# Designing a nanobody against an NlpC/P60 domain protein

The target is an NlpC/P60 domain-containing protein from Candidatus Magasanikbacteria, possibly one domain of a longer chain. The site combines its N-terminal loop and helix with neighbouring strands.

Target sequence: MSTLSQPALDVIYAYETLTFGSTEVMCPYVNNKRQKVRGALRALIGKGSPEEIEEEATILALRKHIDLRKADPEMLKTFLVDNNLGIDCSGFVYHVLDAEMKATKGISLKKVLSFPLASSPIRRLLTKLRPVENTNVKTLAHEKNSSTVSLSDIAAGDFITMNGSKKVGNPDHVLLVASVDGNTVSLVHSFKLPKDGKYNHGIKHCSVTISNPTKSLSEQKWDDEEILAAVKDADVVEMRRLGM

Starting nanobody, the binder: QVQLVESGGGLVQTGGSLRLSCAASGRTDSIYTMGWFRQAPGKEREFVSSIIWRYNIKFYANSVKGRFTISRDNAKNTVYLQMNSLKAEDTAVYYCAASKSIRFDLSGPDDYDYWGQGTQVTVSS

This is the structural model for those sequences.
């Protein structure tokens, strides 16, 4: 049995329960491709903590003369989605892993991540000043940051990277391993599935049972057919572990 | 509101086995932890086992560790307690409980928000 720490699970819980007054709402998914504003606040580019997203939503609502503390959950979710307030897949994994690293090793994730895709030493230094903002799926999948894991050796804190798309044009994606119990791997991620429609995306849970660790991830037993379809559509799918 | 319905209790001899079920219904999307408690006559309700629903993270009281197994069926919103190698001291009313919390140390009755009606387990010697 392998599990994320309580502080890491608390971060996931906080994304599932963004709070405005007495009302809670699940943090929406945001595809960061929509908004690439250099120097923008983390919450405006899909990289905010739960608290930063709550704060930015409150500020924006005040400018629109809306009191989010009086909104019902459906109105609140609509407001967040329509204003592109949410968390992308790599930002979600970043914040959860940062909490896990602090809880288990006493170090922040920014201290161990490299940004090898930066074009110069000066730009590399600048990107380390804003680490979550500069973390995407390719960052997490880079050999300087992580290595592949055998499907017989999966542990909590490992993550599945999905790079490229064969047919559908899906974005790169990442799913975090929250726990492993025998052959059952519990996964959590921020995503939009076809069944979610316009407003019901956000923090997702699924499981995969490793029936044959010598076969690919797409050949294992998934409990969600839409996630499995996304896995099959990706050009490269790997189980990976931070290299620390 | 969440409703919890236990089933599977009954009479069994020492060394025997029973499987309890707890079906959850209503607004279950806010429930993170399911648990089992038991209460013998004249005693306080005591923790038996719990599961953090979405992560399959399991906890057991020391008195049942190795004999009892908690499991889930997410498709049926149901939690099971497989009780093996039953002893006379396992005789009690078994209660299903649910919590909105994901804390690892939910071993007190006050940590749980919703309760079932209970099912009697009697172990005869």

Numbering is sequential along each chain and follows no antibody scheme. The binder's Tyr32 (CDR1), Ile102 and Phe104 (CDR3) face the target's helix, while CDR2 residues 54 to 58 reach across to the strands. Each trial is compared with the parent sequence, the best design so far. All structures and changes in binding are predicted, not measured.

## Trial 1: Position 104

The mutation is tyrosine in place of the binder's Phe104, which rests against the target's Ser5, Gln6 and Leu9. The variant's predicted affinity falls far below the parent's. Tyrosine adds hydrogen bonds to the target's Thr3 and Leu4 backbone, but the binder's Ile102 loses its backbone bond to Gln6. Accommodating the hydroxyl may displace CDR3.

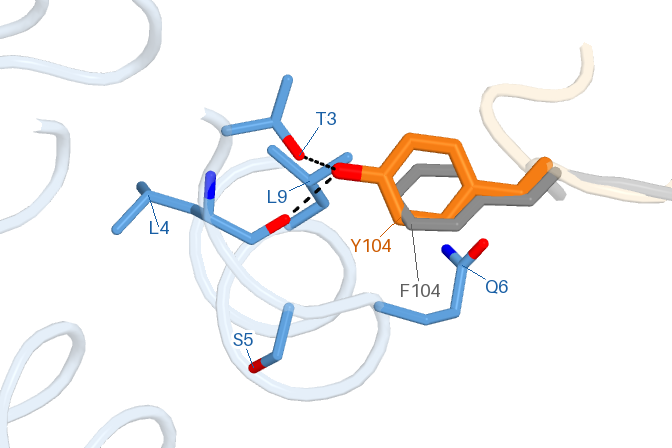
Tyrosine in place of Phe104 beside target residues Thr3 to Gln6 and Leu9, with the old side chain gray, the new orange and the target blue. Each close-up shows one of several predicted models, with close polar atoms joined by dashes; the description keeps to bonds found in a majority of the models.

## Trial 2: Position 58

Leucine goes in place of the binder's Lys58, which forms a salt bridge with the target's Asp181. Predicted affinity is severely compromised. Leucine makes no lasting contact, and since nothing else is mutated, the missing charge pair is the likely cause.

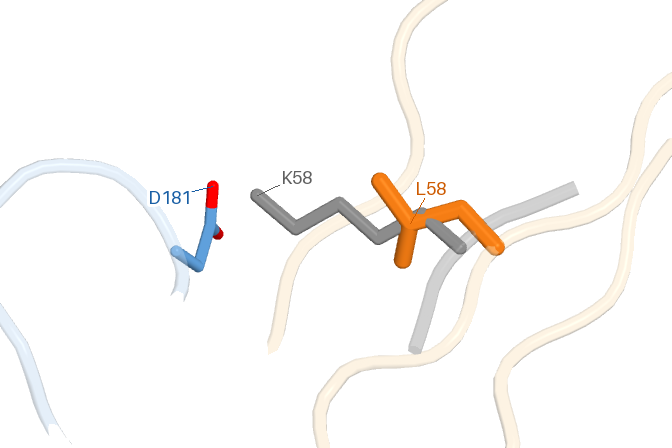
Leucine in place of Lys58, with the target's Asp181.

## Trial 3: Positions 54 and 102

The binder takes alanine in place of Arg54 and leucine in place of Ile102. Arg54 pairs with the target's Glu16 and touches His205; Ile102 lies against Leu9 and Tyr13. By the model's reckoning, this is a much weaker binder than the parent. Leucine keeps isoleucine's contacts, while alanine retains only His205. Either the lost salt bridge or the altered branching at 102 could be responsible.

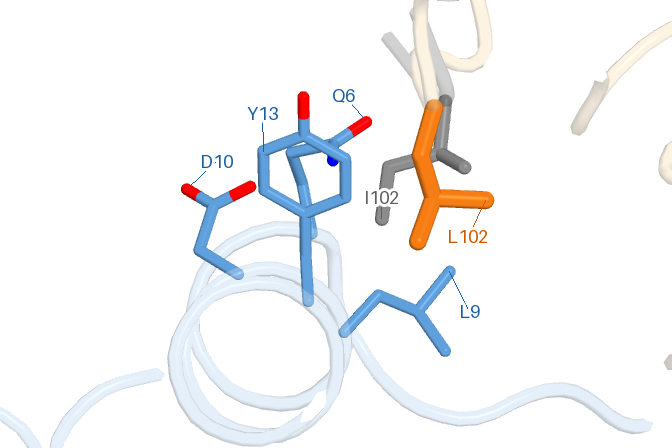
Leucine in place of Ile102, with the target's Gln6, Leu9, Asp10 and Tyr13.

## Trial 4: Positions 102 and 103

Leucine in place of the binder's Ile102, on the target's helix, now accompanies proline in place of Arg103, which only grazes the target's Gln6. Computed affinity decreases sharply. The nanobody docks differently, with Leu102 against the target's Glu55, Thr58, Ile59 and Leu62. Proline restricts the backbone and may reshape CDR3, although its effect is not isolated.

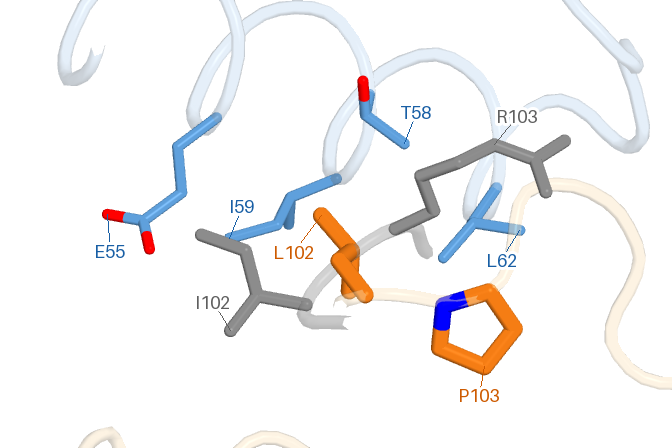
Leucine and proline in place of Ile102 and Arg103, with the parent laid onto the variant's pose by the target's Glu55, Thr58, Ile59 and Leu62.

## Trial 5: Positions 55 and 104

The binder receives proline in place of Tyr55 and serine in place of Phe104. Both original rings touch the target's Leu9, and Tyr55 also meets Ala178 and His205. Expected affinity is badly impaired, and no reliable binding arrangement emerges. Removing both rings plausibly strips away much of the hydrophobic interface.

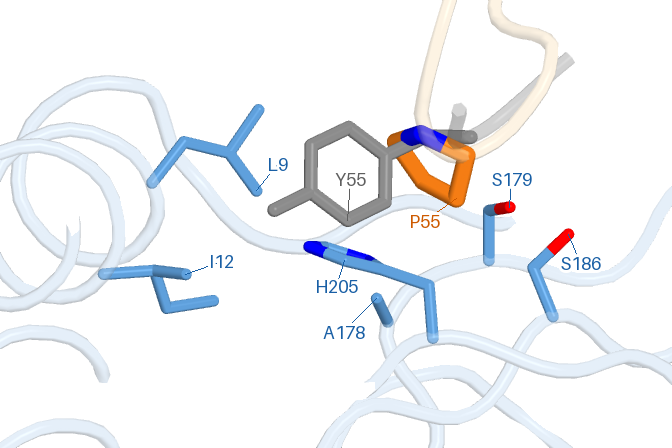
Proline in place of Tyr55, laid onto the parent's pose near the target's Leu9, Ile12, Ala178 and His205.

## Trial 6: Positions 32 and 54

This trial puts lysine in place of the binder's Tyr32 and glutamine in place of Arg54. Both original residues bond to the target's Glu16, and Tyr32 also contacts Tyr13. The model expects far weaker binding than the parent's. Lysine still touches Tyr13 and glutamine touches His205, but neither engages Glu16, and the binder's Ile102 loses its bond to Gln6. These losses may add up.

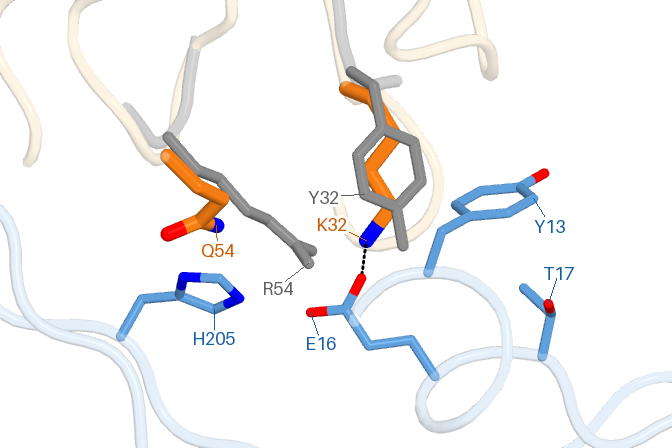
Lysine and glutamine in place of Tyr32 and Arg54, with the target's Tyr13, Glu16, Thr17 and His205.

## Trial 7: Position 104

Arginine stands in place of the binder's Phe104, the ring against the target's Ser5, Gln6 and Leu9. Predicted affinity drops steeply, and the model cannot place the nanobody with confidence. A charged group is probably ill suited to covering the nonpolar Leu9.

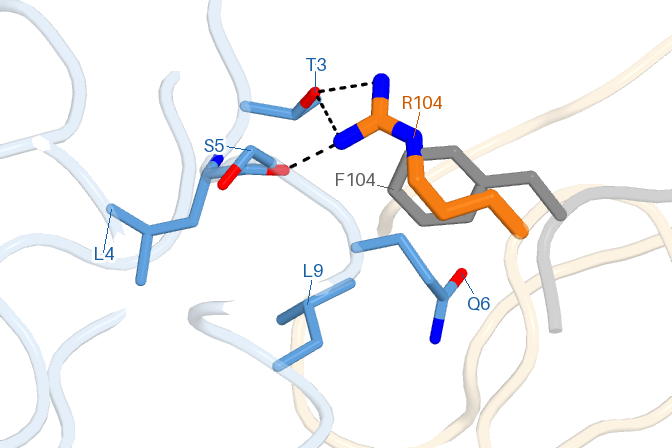
Arginine in place of Phe104, with target residues Thr3 to Gln6 and Leu9.

## Trial 8: Positions 32 and 103

The mutations are arginine in place of the binder's Tyr32, which contacts the target's Tyr13 and Glu16, and tryptophan in place of Arg103, which brushes Gln6. Computed affinity is heavily compromised. The binding arrangement is uncertain, so contacts cannot show which mutation does the damage.

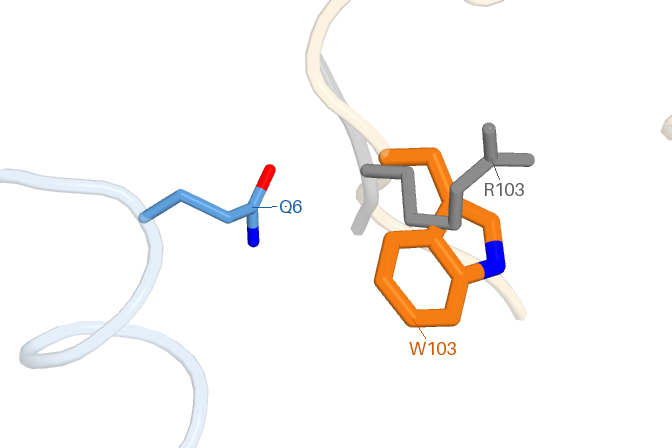
Tryptophan in place of Arg103, laid onto the parent's pose beside the target's Gln6.

## Trial 9: Position 103

Here the only mutation is tyrosine in place of the binder's Arg103, with its marginal contact to the target's Gln6. By the model's estimate, the variant binds far more weakly than the parent, and its placement is unreliable. So slight a contact does not explain the loss; arginine may instead support the shape of CDR3.

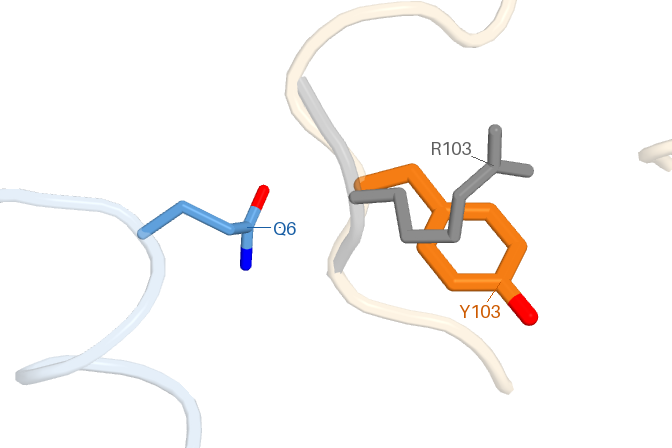
Tyrosine in place of Arg103, laid onto the parent's pose beside the target's Gln6.

## Trial 10: Positions 55 and 57

The binder takes histidine in place of Tyr55, which covers the target's Leu9, Ala178 and His205, and alanine in place of Ile57, which touches Met1 and Thr3. Predicted affinity is greatly reduced, with no dependable docking. Both replacements offer less nonpolar surface, which may leave CDR2 poorly anchored.

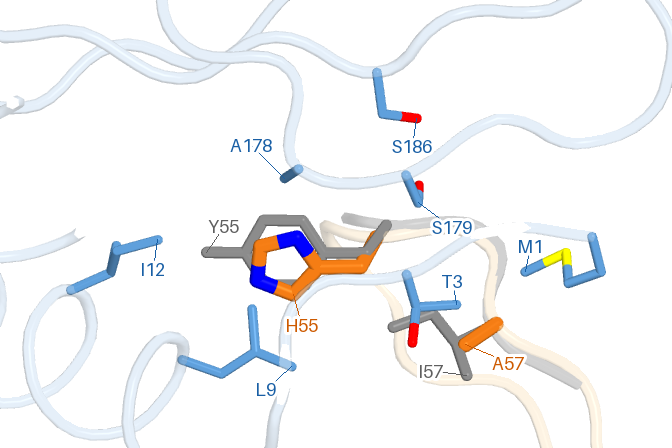
Histidine and alanine in place of Tyr55 and Ile57, laid onto the parent's pose near the target's Met1, Thr3, Leu9 and Ala178.

## Trial 11: Positions 56 and 58

Arginine goes in place of the binder's Asn56 and threonine in place of Lys58, the two residues bonded to the target's Asp181. Expected affinity suffers badly. Arg56 only skims Asp181 and its surroundings, and Thr58 scarcely reaches Met1. A positive charge moved two positions along the loop apparently cannot replace the original bonds.

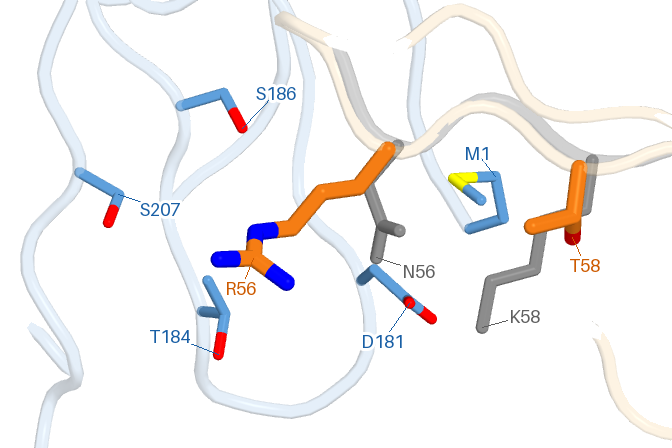
Arginine and threonine in place of Asn56 and Lys58, with the target's Met1, Asp181, Thr184 and Ser186.

## Trial 12: Positions 52 and 54

The binder receives leucine in place of Ile52, which has no persistent target contact, and asparagine in place of Arg54, partner to the target's Glu16 and His205. The model rates this a stronger binder, and it becomes the parent sequence.

Leu52 lightly touches Leu9, Asn54 stays against His205, and the binder's Tyr55 gains a backbone hydrogen bond to the target's Ser186. Both the salt bridge and Tyr32's contacts with Glu16 disappear, so that charge pair is dispensable here. CDR2 may sit better against the strands, though neither mutation can be credited alone.

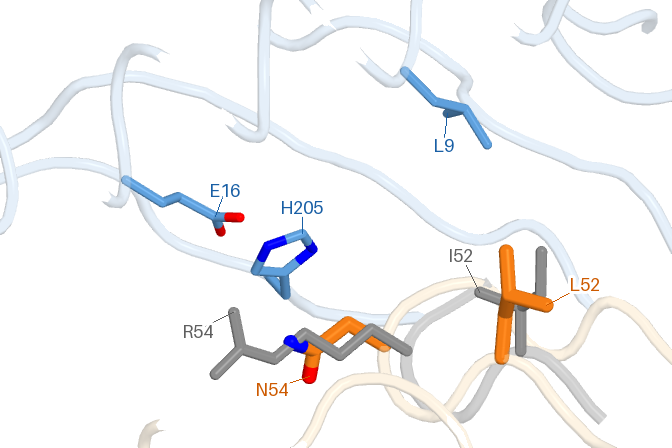
Leucine and asparagine in place of Ile52 and Arg54, with the target's Leu9, Glu16 and His205.

## Trial 13: Position 55

The mutation is phenylalanine in place of the binder's Tyr55, now lying among the target's Leu9, Ile12, Ala178 and His205. Predicted affinity increases, and the variant becomes the parent sequence.

The ring keeps these neighbours and the backbone bond to Ser179, though the bond to Ser186 lapses. The binder's Asn54 gains a backbone hydrogen bond to His205, and Tyr32 bonds to Glu16 again. This largely nonpolar pocket probably prefers a ring with no hydroxyl to bury.

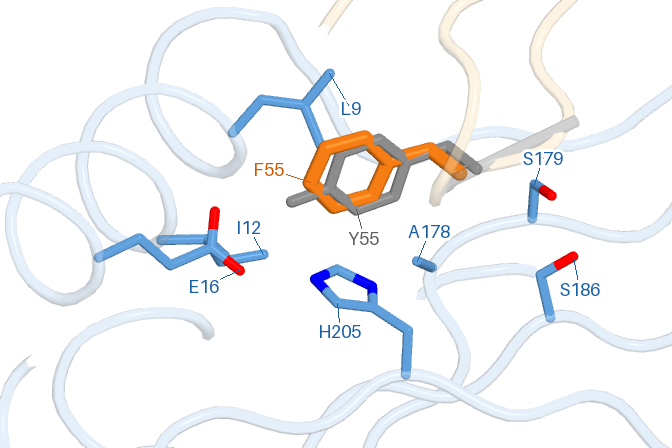
Phenylalanine in place of Tyr55, with target residues including Leu9, Ile12, Ala178 and His205.

## Trial 14: Positions 54 and 102

The binder takes arginine in place of Asn54, beside the target's His205, and threonine in place of Ile102, against Tyr13. Computed affinity is strongly compromised. Arginine restores the salt bridge to Glu16, but the binder's Tyr32 loses its bond there. Threonine keeps isoleucine's contacts, though its polar side chain may cover Tyr13 less well. Either mutation could account for the decline.

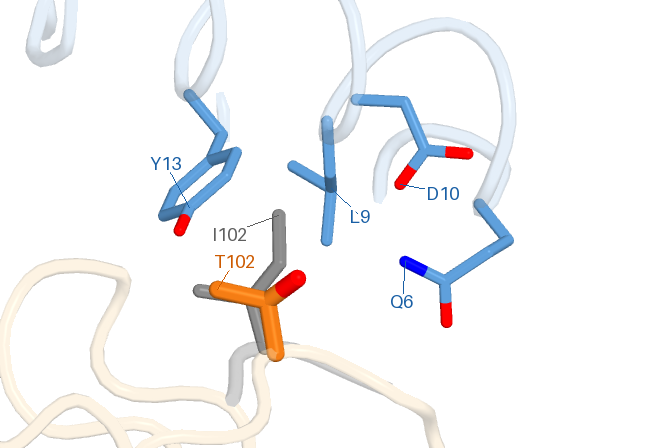
Threonine in place of Ile102, with the target's Gln6, Leu9, Asp10 and Tyr13.

## Trial 15: Positions 104 and 105

Leucine goes in place of the binder's Phe104, against the target's Ser5, Gln6 and Leu9, and asparagine in place of Asp105, which makes no sustained contact. By the model's reckoning, the variant binds more strongly, and it becomes the parent sequence.

Leucine gives up Ser5 but keeps Leu9 and the backbone bond to Gln6, while the binder's Phe55 regains its bond to Ser186. Asn105 remains out of contact. A smaller hydrophobic side chain may fit better, or removing the negative charge may help near this acidic surface.

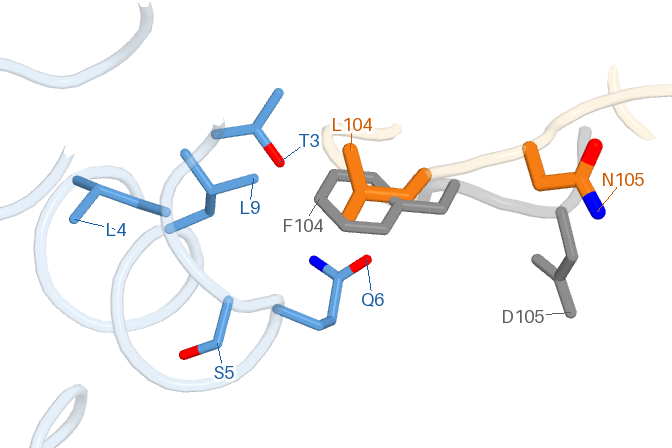
Leucine and asparagine in place of Phe104 and Asp105, with target residues Thr3 to Gln6 and Leu9.

## Trial 16: Positions 58 and 102

The mutations are arginine in place of the binder's Lys58, which contacts the target's Asp181 and Met1, and serine in place of Ile102, which contacts Gln6, Leu9 and Tyr13. Predicted affinity falls far below the parent's. Arginine preserves the salt bridge but loses Met1, serine retains only Tyr13, and the binder's Asn54 loses its bond to His205. Poorer coverage of the helix is a plausible cause, though not an isolated one.

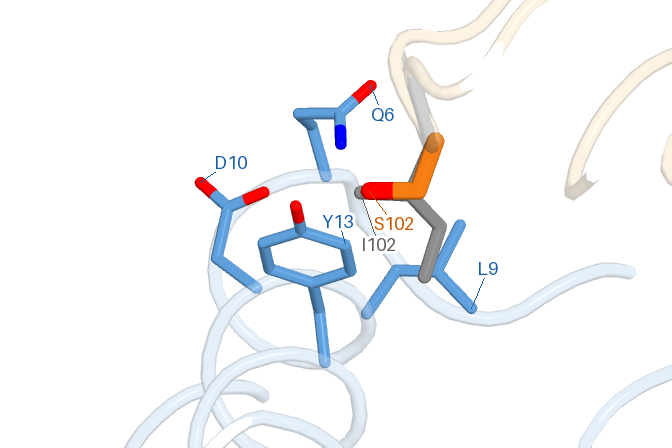
Serine in place of Ile102, with the target's Gln6, Leu9, Asp10 and Tyr13.

## The resulting design

The best design comes from trial 15 and carries Leu52, Asn54, Phe55, Leu104 and Asn105. Its interface is confidently modelled, and its predicted binding is far better than that of the starting nanobody.

Final sequence: QVQLVESGGGLVQTGGSLRLSCAASGRTDSIYTMGWFRQAPGKEREFVSSILWNFNIKFYANSVKGRFTISRDNAKNTVYLQMNSLKAEDTAVYYCAASKSIRLNLSGPDDYDYWGQGTQVTVSS

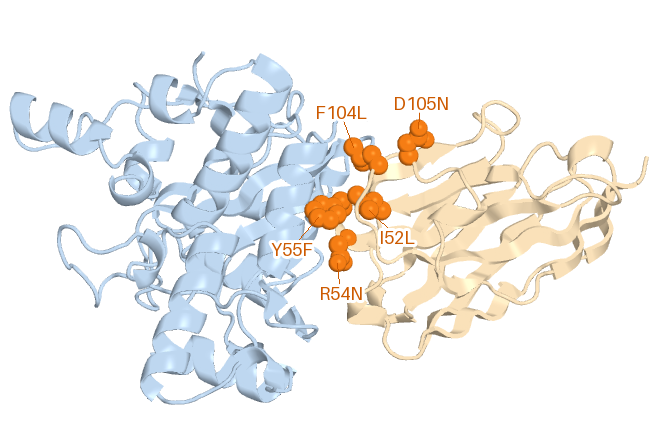
The whole complex, with the target pale blue, the binder pale orange and the side chains that differ from the start as orange spheres.

## What this target wants

The predictions favor nonpolar side chains around the target's Leu9: phenylalanine at binder position 55, isoleucine at 102 and leucine at 104, with Ile57 nearby against Thr3. Backbone hydrogen bonds fasten these loops to the target's Gln6, Ser179, Ser186 and His205. At the edges, they favor Lys58 paired with the target's Asp181 and Tyr32 against Tyr13 and Glu16. Leu52 with Asn54, and Leu104 with Asn105, are supported only as pairs.

The predictions argue against tyrosine or arginine at binder position 104, removing the charge at 58, and replacing Arg103, despite its slight contact. Every variant that alters Tyr32 or Ile102 also fares poorly, though always with a second mutation. An added hydrogen bond or salt bridge does not by itself promise better predicted binding.